The surface covered by this nanobody lies on a sugar diacid recognition domain-containing protein from Gammaproteobacteria. It combines a helix rich in charged side chains with a neighboring patch where a leucine sits among exposed backbone groups.

Target sequence: MSVYLLDEKLAQKIVERTMDIINCNINIMDAKGRIIASGDLNRVGEIHDGALLALSQGRTVDIDKAVIHSLHGVRPGINLPLKLDGKIIGVIGLTGDPTSLKEFGKLVCMTAEMMLE

Starting nanobody: QVQLQQSGGGLVQAGGSLRLSCAASGRNASIYSIGWFRQAPGKEREFVGGIKGVDGSTTYADSVRGRFTISRDDAKATVYLQMNSLKPEDTAVYYCATASGVRSRFRVELMDIWGQGTQVTVSS

This is the structural model for those sequences.
């Protein structure tokens, strides 16, 4: 049984292609919450608190303006677990208003999961 | 913020070769994709070729394919443009560039971080 690792090169390709289509920043985080791909290359290597929440809760986490002051290193956005074979292997984060990003986030997450299979 | 420093260039006879360098500095400089562009007198800036930071894959404009080669030294965060079989129509100011926002394609209008430019003159 091959184990699908969240490859940094593939993750960055996903970010690049997705950002040709949508106007928000995209981050991909590994299972430890570290940004491994980003539309903002300066952020690669940082730990993302929103991703840590999504990993610990096992579900999509919305970060709005009201909660951002209590989190380190995050901007408003939506963080969706990436799943492969039922296991969470990382997180996709979209920066922006969580309400307006919800459907885009689901589509981006599904697309990323399909590319990992 | 990533900064680009160019070197190389000069005067060469048709059929000759030159190598241009583009050194990137700043946080994570080695993972940025670098594109080469050129601007001949009286013309708009045009794409020449580029190299992706993530996997080192290269693309070239049709006018230079087979004559120009792009390579990268990851340790120095430096991208090279090897120009062979130069023609007078290759005469231009050459620029390296990247984008602060990641993009899958090298388009002039998407580049917002530019090197200072270097003159290449090919005499007949």
């Amino acid at each position: 049984m091959s184990v699908y690792l969240l490859d940094e090169k593939l993750a960055q390709k996903i970010v690049e292609r997705t950002m040709d289509i949508i106007n928000c920043n995209i981050n991909i985080m590994d299972a430890k919450g570290r940004i491994i791909a980003s539309g903002d290359l300066n952020r690669v290597g940082e730990i993302h608190d929103g991703a840590l929440l999504a990993l610990s809760q096992g579900r999509t986490v919305d970060i709005d303006k009201a909660v951002i002051h209590s989190l380190h290193g995050v901007r408003p956005g939506i963080n969706l677990p990436l799943k492969l074979d039922g296991k969470i292997i990382g997180v996709i984060g979209l920066t922006g208003d969580p309400t307006s990003l919800k459907e885009f986030g689901k589509l981006v997450c599904m697309t990323a999961e399909m590319m990992l299979e | 913020q990533v900064q680009l420093q160019q070197s190389g260039g000069g005067l060469v006879q048709a059929g000759g070769s030159l190598r241009l360098s583009c050194a990137a500095s700043g946080r994570n400089a080695s993972i940025y994709s670098i594109g080469w562009f050129r601007q001949a007198p009286g013309k708009e800036r045009e794409f020449v070729g580029g190299i992706k930071g993530v996997d080192g894959s290269t693309t070239y404009a049709d006018s230079v394919r087979g004559r120009f080669t792009i390579s990268r030294d990851d340790a120095k965060a430096t991208v090279y443009l090897q120009m062979n079989s130069l023609k007078p129509e290759d005469t231009a100011v050459y620029y390296c560039a990247t984008a602060s926002g990641v993009r899958s394609r090298f388009r002039v209008e998407l580049m917002d971080i530019w090197g200072q430019g270097t003159q290449v003159t090919v005499s007949s």

All structures and effects on binding here are computed predictions, not measurements. Residues are numbered sequentially along each chain, without an antibody numbering scheme.

The starting design is the first lead. Its CDR1 loop covers target Leu41, Asn42 and Val44, CDR2 meets the target helix from Lys9 to Glu16, and CDR3 spans both regions.

Is the N28D, D55S variant predicted to improve on the starting design?

Prediction: No, it is a large step backward. In the lead, binder Asn28 hydrogen-bonds to the backbone of target Leu41 and Val44, and binder Asp55 forms a salt bridge with target Lys13. The variant cannot be placed reliably, and disturbing either polar anchor could be responsible.

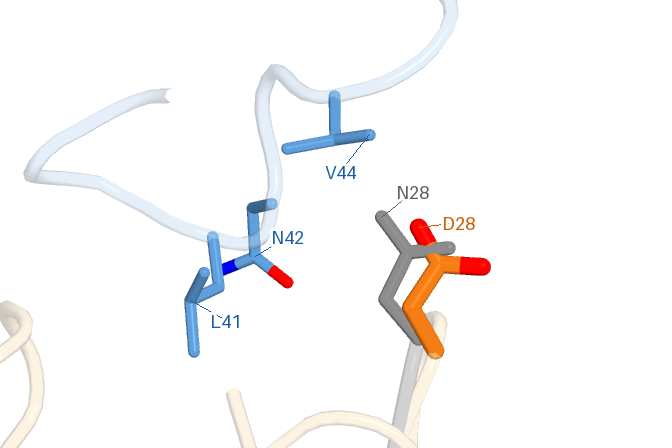
N28D is shown with the variant laid onto the lead's pose, the old side chain gray, the new one orange, and target Leu41, Asn42 and Val44 blue. Dashes in these pictures mark polar contacts in a single prediction; the text goes by what most predictions agree on, which may be fewer bonds.

How do I31F and G53P change binding?

Prediction: They are expected to erode it severely. Binder Ile31 rests against target Leu41 and Val44 in the lead, while binder Gly53 has no stable contact. No dependable binding geometry emerges for the variant. The ring may crowd the patch, or proline may restrict the CDR2 backbone.

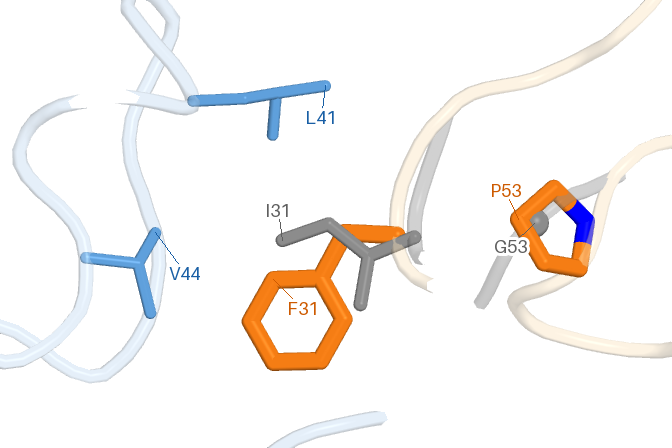
I31F and G53P are shown with target Leu41 and Val44.

Does the R27K, Y32W variant bind more or less avidly than the current lead?

Prediction: Less avidly, as modelled. Binder Arg27 hydrogen-bonds to the backbone of target Asn42 and Val44. Lysine keeps only the Asn42 bond and adds a salt bridge to target Glu46, while tryptophan lies against target Leu41 as tyrosine does. Binder Ser100 and Arg103 also gain contacts, so the decline has no clear explanation.

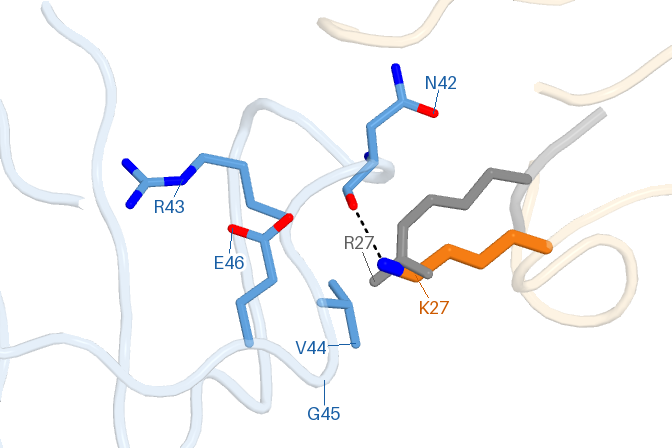
R27K is shown with the target stretch from Asn42 to Glu46.

Would V102W with R103N improve on the current lead?

Prediction: No, it is a step backward. Binder Val102 fits against target Glu16 and Leu41 and shares a backbone hydrogen bond with target Gly39, whereas binder Arg103 only grazes the helix. The variant's placement is uncertain. Tryptophan may be too bulky here, though its effect cannot be separated from that of R103N.

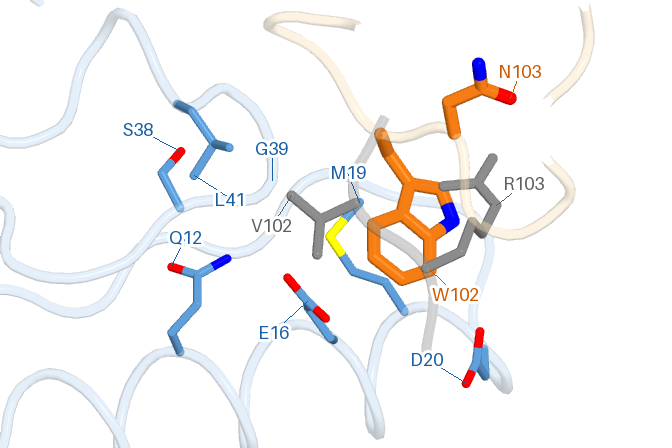
V102W and R103N are shown with target residues including Glu16, Met19, Asp20, Gly39 and Leu41.

What do K52R and G101R do to binding?

Prediction: They greatly boost computed binding, and this variant becomes the current lead. Binder Arg52 keeps the salt bridge that lysine makes with target Glu16. Binder Gly101 only brushes target Gly39, and arginine extends that light contact to target Met19, Asn23 and Cys24. These modest changes do not explain so large a gain or show which substitution supplies it.

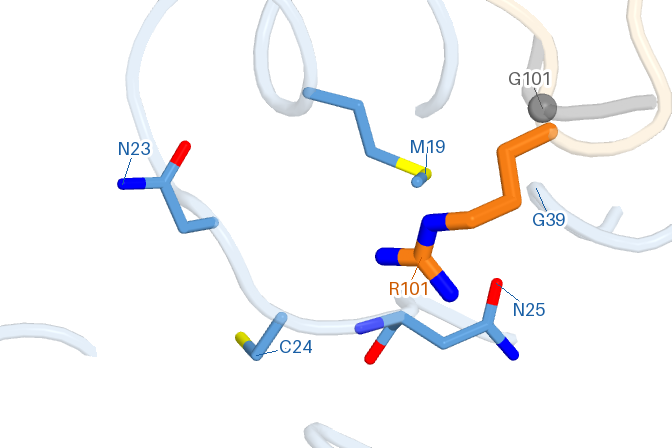
G101R is shown with target Met19, Asn23, Cys24, Asn25 and Gly39.

Does the Y32F, D55E variant hold the target more or less tightly than the current lead?

Prediction: It is expected to bind less tightly. Binder Phe32 stays against target Leu41 but lacks the hydroxyl of Tyr32, which in this lead hydrogen-bonds to target Asn42. The longer binder Glu55 trades a salt bridge with target Lys13 for one with Arg17, approaching the like-charged Glu16. Binder Ser104 also loses its hydrogen bonds to target Asp20. Repulsion and lost bonds may both contribute.

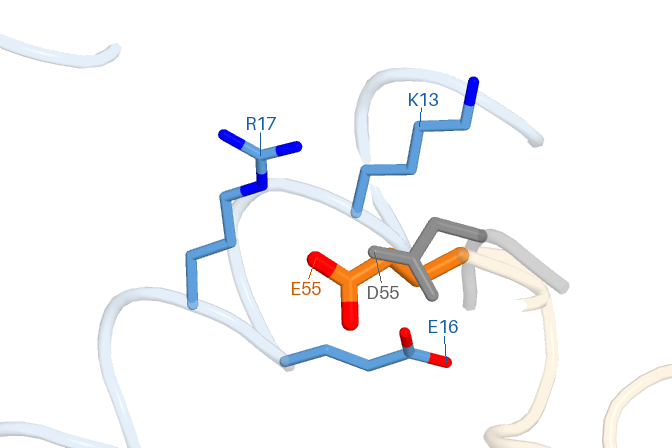
D55E is shown with target Lys13, Glu16 and Arg17, with the old binder laid onto the new pose.

Is I31R with L110N an improvement on the current lead?

Prediction: Yes, and both substitutions are carried forward. Binder Arg31 keeps isoleucine's contact with target Leu41 but not with Val44, and binder position 110 has no stable contact before or after. Binder Asn28 gains packing against target Leu41 and a hydrogen bond to Asn42, while CDR1's bonds to the target Val44 backbone disappear. This resettling may help, but neither substitution is tested alone.

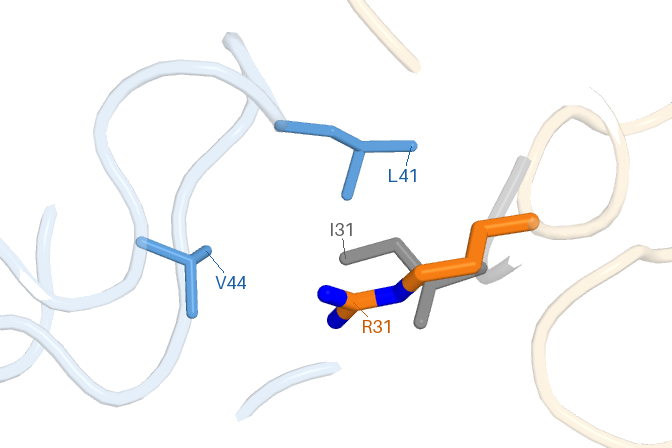
I31R is shown with target Leu41 and Val44.

How is binding affected by R27Q and R101S?

Prediction: Modelled binding stays about the same, and the lead is retained. Binder Gln27 still lies against target Asn42, without arginine's hydrogen bond, and binder Ser101 only skims target Met19, where Arg101 packs. The salt bridge from binder Arg52 to target Glu16 also goes, as does a hydrogen bond from binder Ser104 to target Asp20. These particular contacts therefore seem dispensable here.

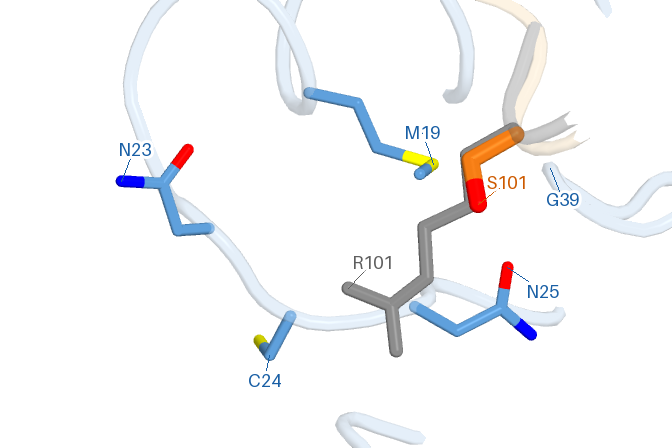
R101S is shown with target Met19, Asn23, Cys24, Asn25 and Gly39.

Will the Y32P, D55Y variant bind more or less avidly than the current lead?

Prediction: Far less avidly, by computation. In the lead, binder Tyr32 covers target Leu41 and binder Asp55 pairs with target Lys13. The variant has no trustworthy pose. Removing the ring at one position and the charge at the other plausibly undermines both regions, and proline may also distort CDR1.

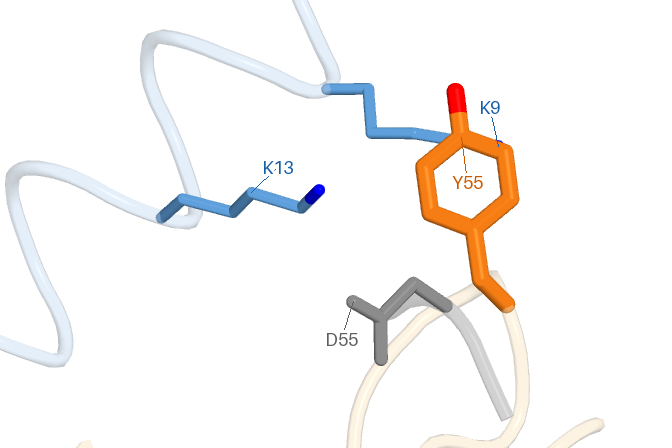
D55Y is shown with target Lys9 and Lys13, with the variant laid onto the lead's pose.

Does the R31E, R52G variant improve on the current lead?

Prediction: No, it falls far behind. Binder Glu31 hardly reaches target Leu41, against which Arg31 rests, and binder Gly52 has no side chain to bridge to target Glu16. The nanobody shifts, and its Asn28 and Val54 lose contacts too. Loss of the two long, positive side chains may unseat both loops.

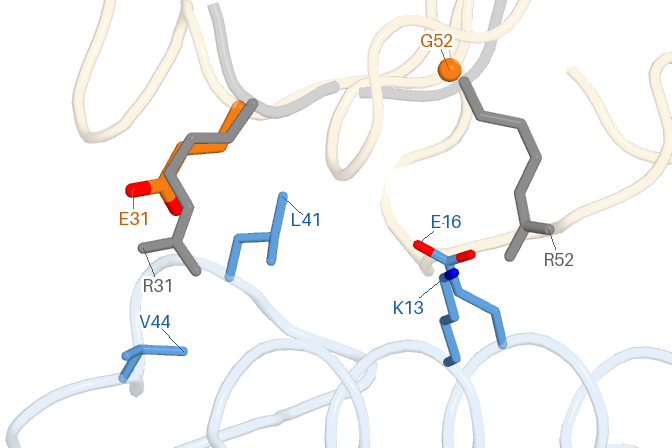
R31E and R52G are shown with target Lys13, Glu16, Leu41 and Val44.

What happens to binding with Y32T and R52T?

Prediction: It is expected to weaken sharply. The lead sets binder Tyr32 against target Leu41 and binder Arg52 against target Glu16. Short, neutral threonine probably replaces neither well, although the variant's placement is too uncertain to assign new contacts.

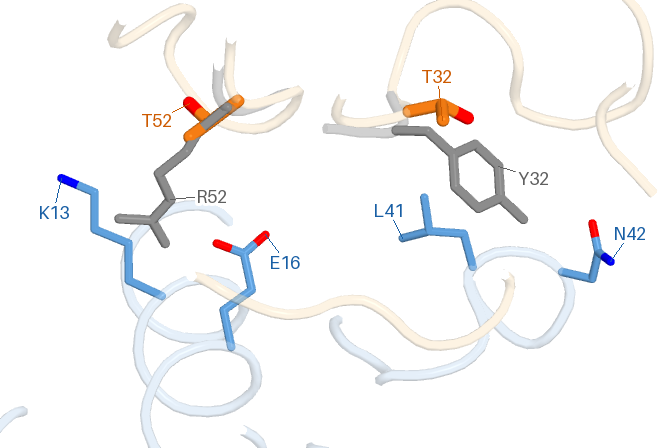
Y32T and R52T are shown with target Lys13, Glu16, Leu41 and Asn42.

Is the Y32L, S100W variant a stronger or weaker binder than the current lead?

Prediction: Much weaker, as modelled. Binder Leu32 maintains the contact with target Leu41. Binder Ser100 scarcely meets the target, whereas tryptophan lies against target Leu41 and Asn42 and gains a backbone hydrogen bond. Meanwhile, binder Asn28 loses its packing against Leu41 and its bond to Asn42. The bulky ring may displace CDR1, or the loss of tyrosine may be the greater cost.

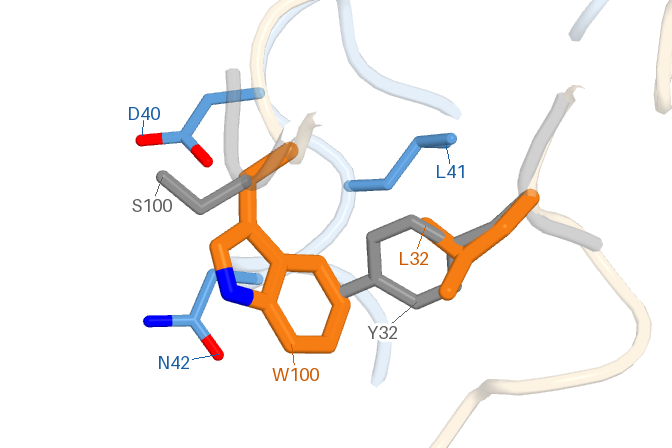
S100W and Y32L are shown with target Asp40, Leu41 and Asn42, with the old binder laid onto the new pose.

Would V102I with S104V be an advance on the current lead?

Prediction: No, it is a major setback. Binder Ile102 preserves valine's contacts. Binder Ser104 nestles against target Glu16 and Arg17 and hydrogen-bonds to Glu16 and Asp20, but Val104 merely rests against Asp20. A branched, nonpolar side chain may keep the loop's backbone from this polar site, though V102I could also contribute.

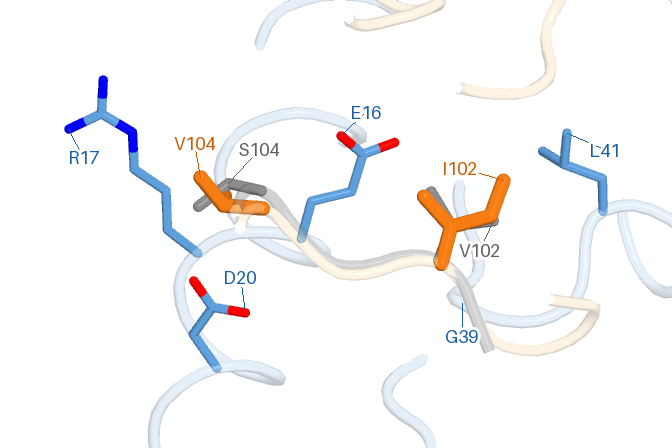
V102I and S104V are shown with target Glu16, Arg17, Asp20, Gly39 and Leu41.

How do V54D and R105K alter binding?

Prediction: They strongly erode computed binding. Binder Val54 lies across target Gln12, Lys13 and Glu16. Aspartate gains a salt bridge to Lys13 but brings negative charge close to Glu16, which may outweigh that gain. Binder Lys105 also gives up the packing and backbone hydrogen bond that Arg105 makes with target Asp20.

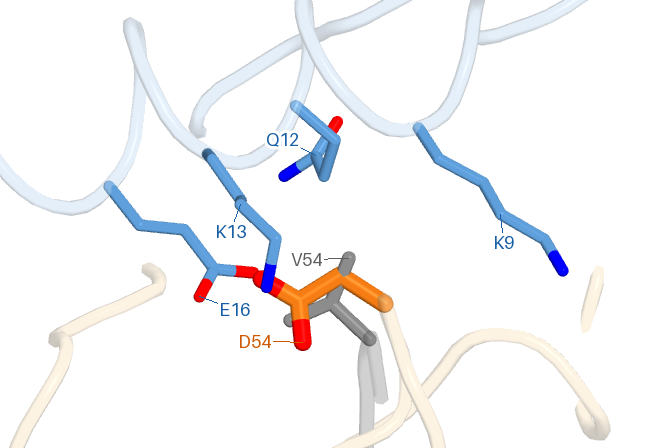
V54D is shown with target Lys9, Gln12, Lys13 and Glu16.

Does the N28S, R103L variant bind more or less firmly than the current lead?

Prediction: It is expected to bind far less firmly. The shorter binder Ser28 loses asparagine's hydrogen bonds to target Leu41 and Asn42. Binder Leu103 still meets target Met19 but lacks arginine's bond to that residue's backbone and its contact with target Asp20. Both changes remove polar links, and either could account for the drop.

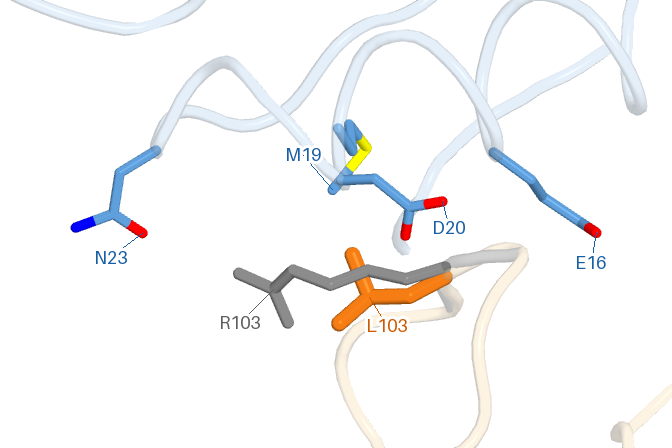
R103L is shown with target Glu16, Met19, Asp20 and Asn23.

Is the S30G, S57T variant better than the current lead?

Prediction: No, it is roughly equal, and the lead stands. Neither binder position has a lasting contact with the target before or after, which is consistent with the neutral result.

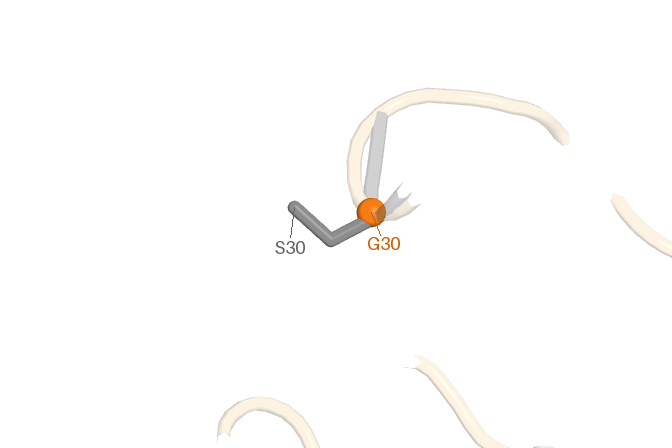
S30G is shown with no target residue near enough to draw.

The best design overall carries I31R, K52R, G101R and L110N. It is predicted to bind far better than the starting nanobody, and its interface is modelled with confidence.

Final nanobody: QVQLQQSGGGLVQAGGSLRLSCAASGRNASRYSIGWFRQAPGKEREFVGGIRGVDGSTTYADSVRGRFTISRDDAKATVYLQMNSLKPEDTAVYYCATASRVRSRFRVENMDIWGQGTQVTVSS

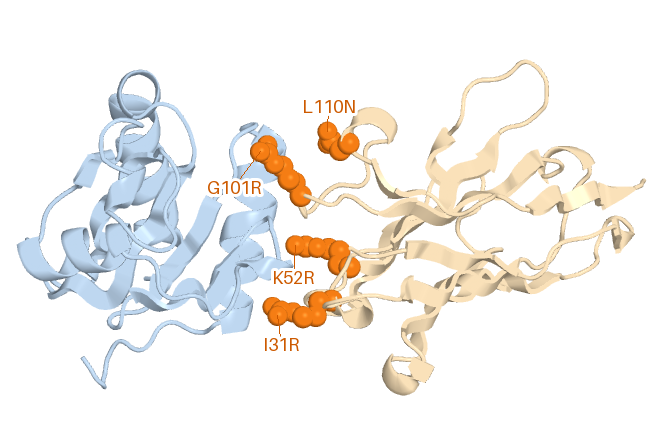
The whole final complex is shown with the target pale blue, the binder pale orange, and side chains that differ from the start as orange spheres.

Because substitutions come in pairs, preferences at single positions remain inferences. Around target Leu41 and Asn42, the predictions favor a hydrogen-bonding asparagine at binder position 28, with Arg31 and Tyr32 lying against the leucine. Along the target helix, they favor binder Arg52 near target Glu16, a small nonpolar valine at binder position 54, and the short acidic binder Asp55 paired with target Lys13. In CDR3, they favor compact Val102 between the two regions and small, polar Ser104, with the flanking Arg103 and Arg105 meeting the target around Met19 and Asp20.

Binder positions 27, 30, 57 and 101 appear more forgiving. The predictions disfavor variants that bring an acid close to target Glu16, put tryptophan at binder position 100 or 102, introduce proline at 32 or 53, or replace binder Asn28 or Tyr32. They favor a binder that covers the target's leucine, matches the charges along its helix and keeps its own backbone close enough to hydrogen-bond.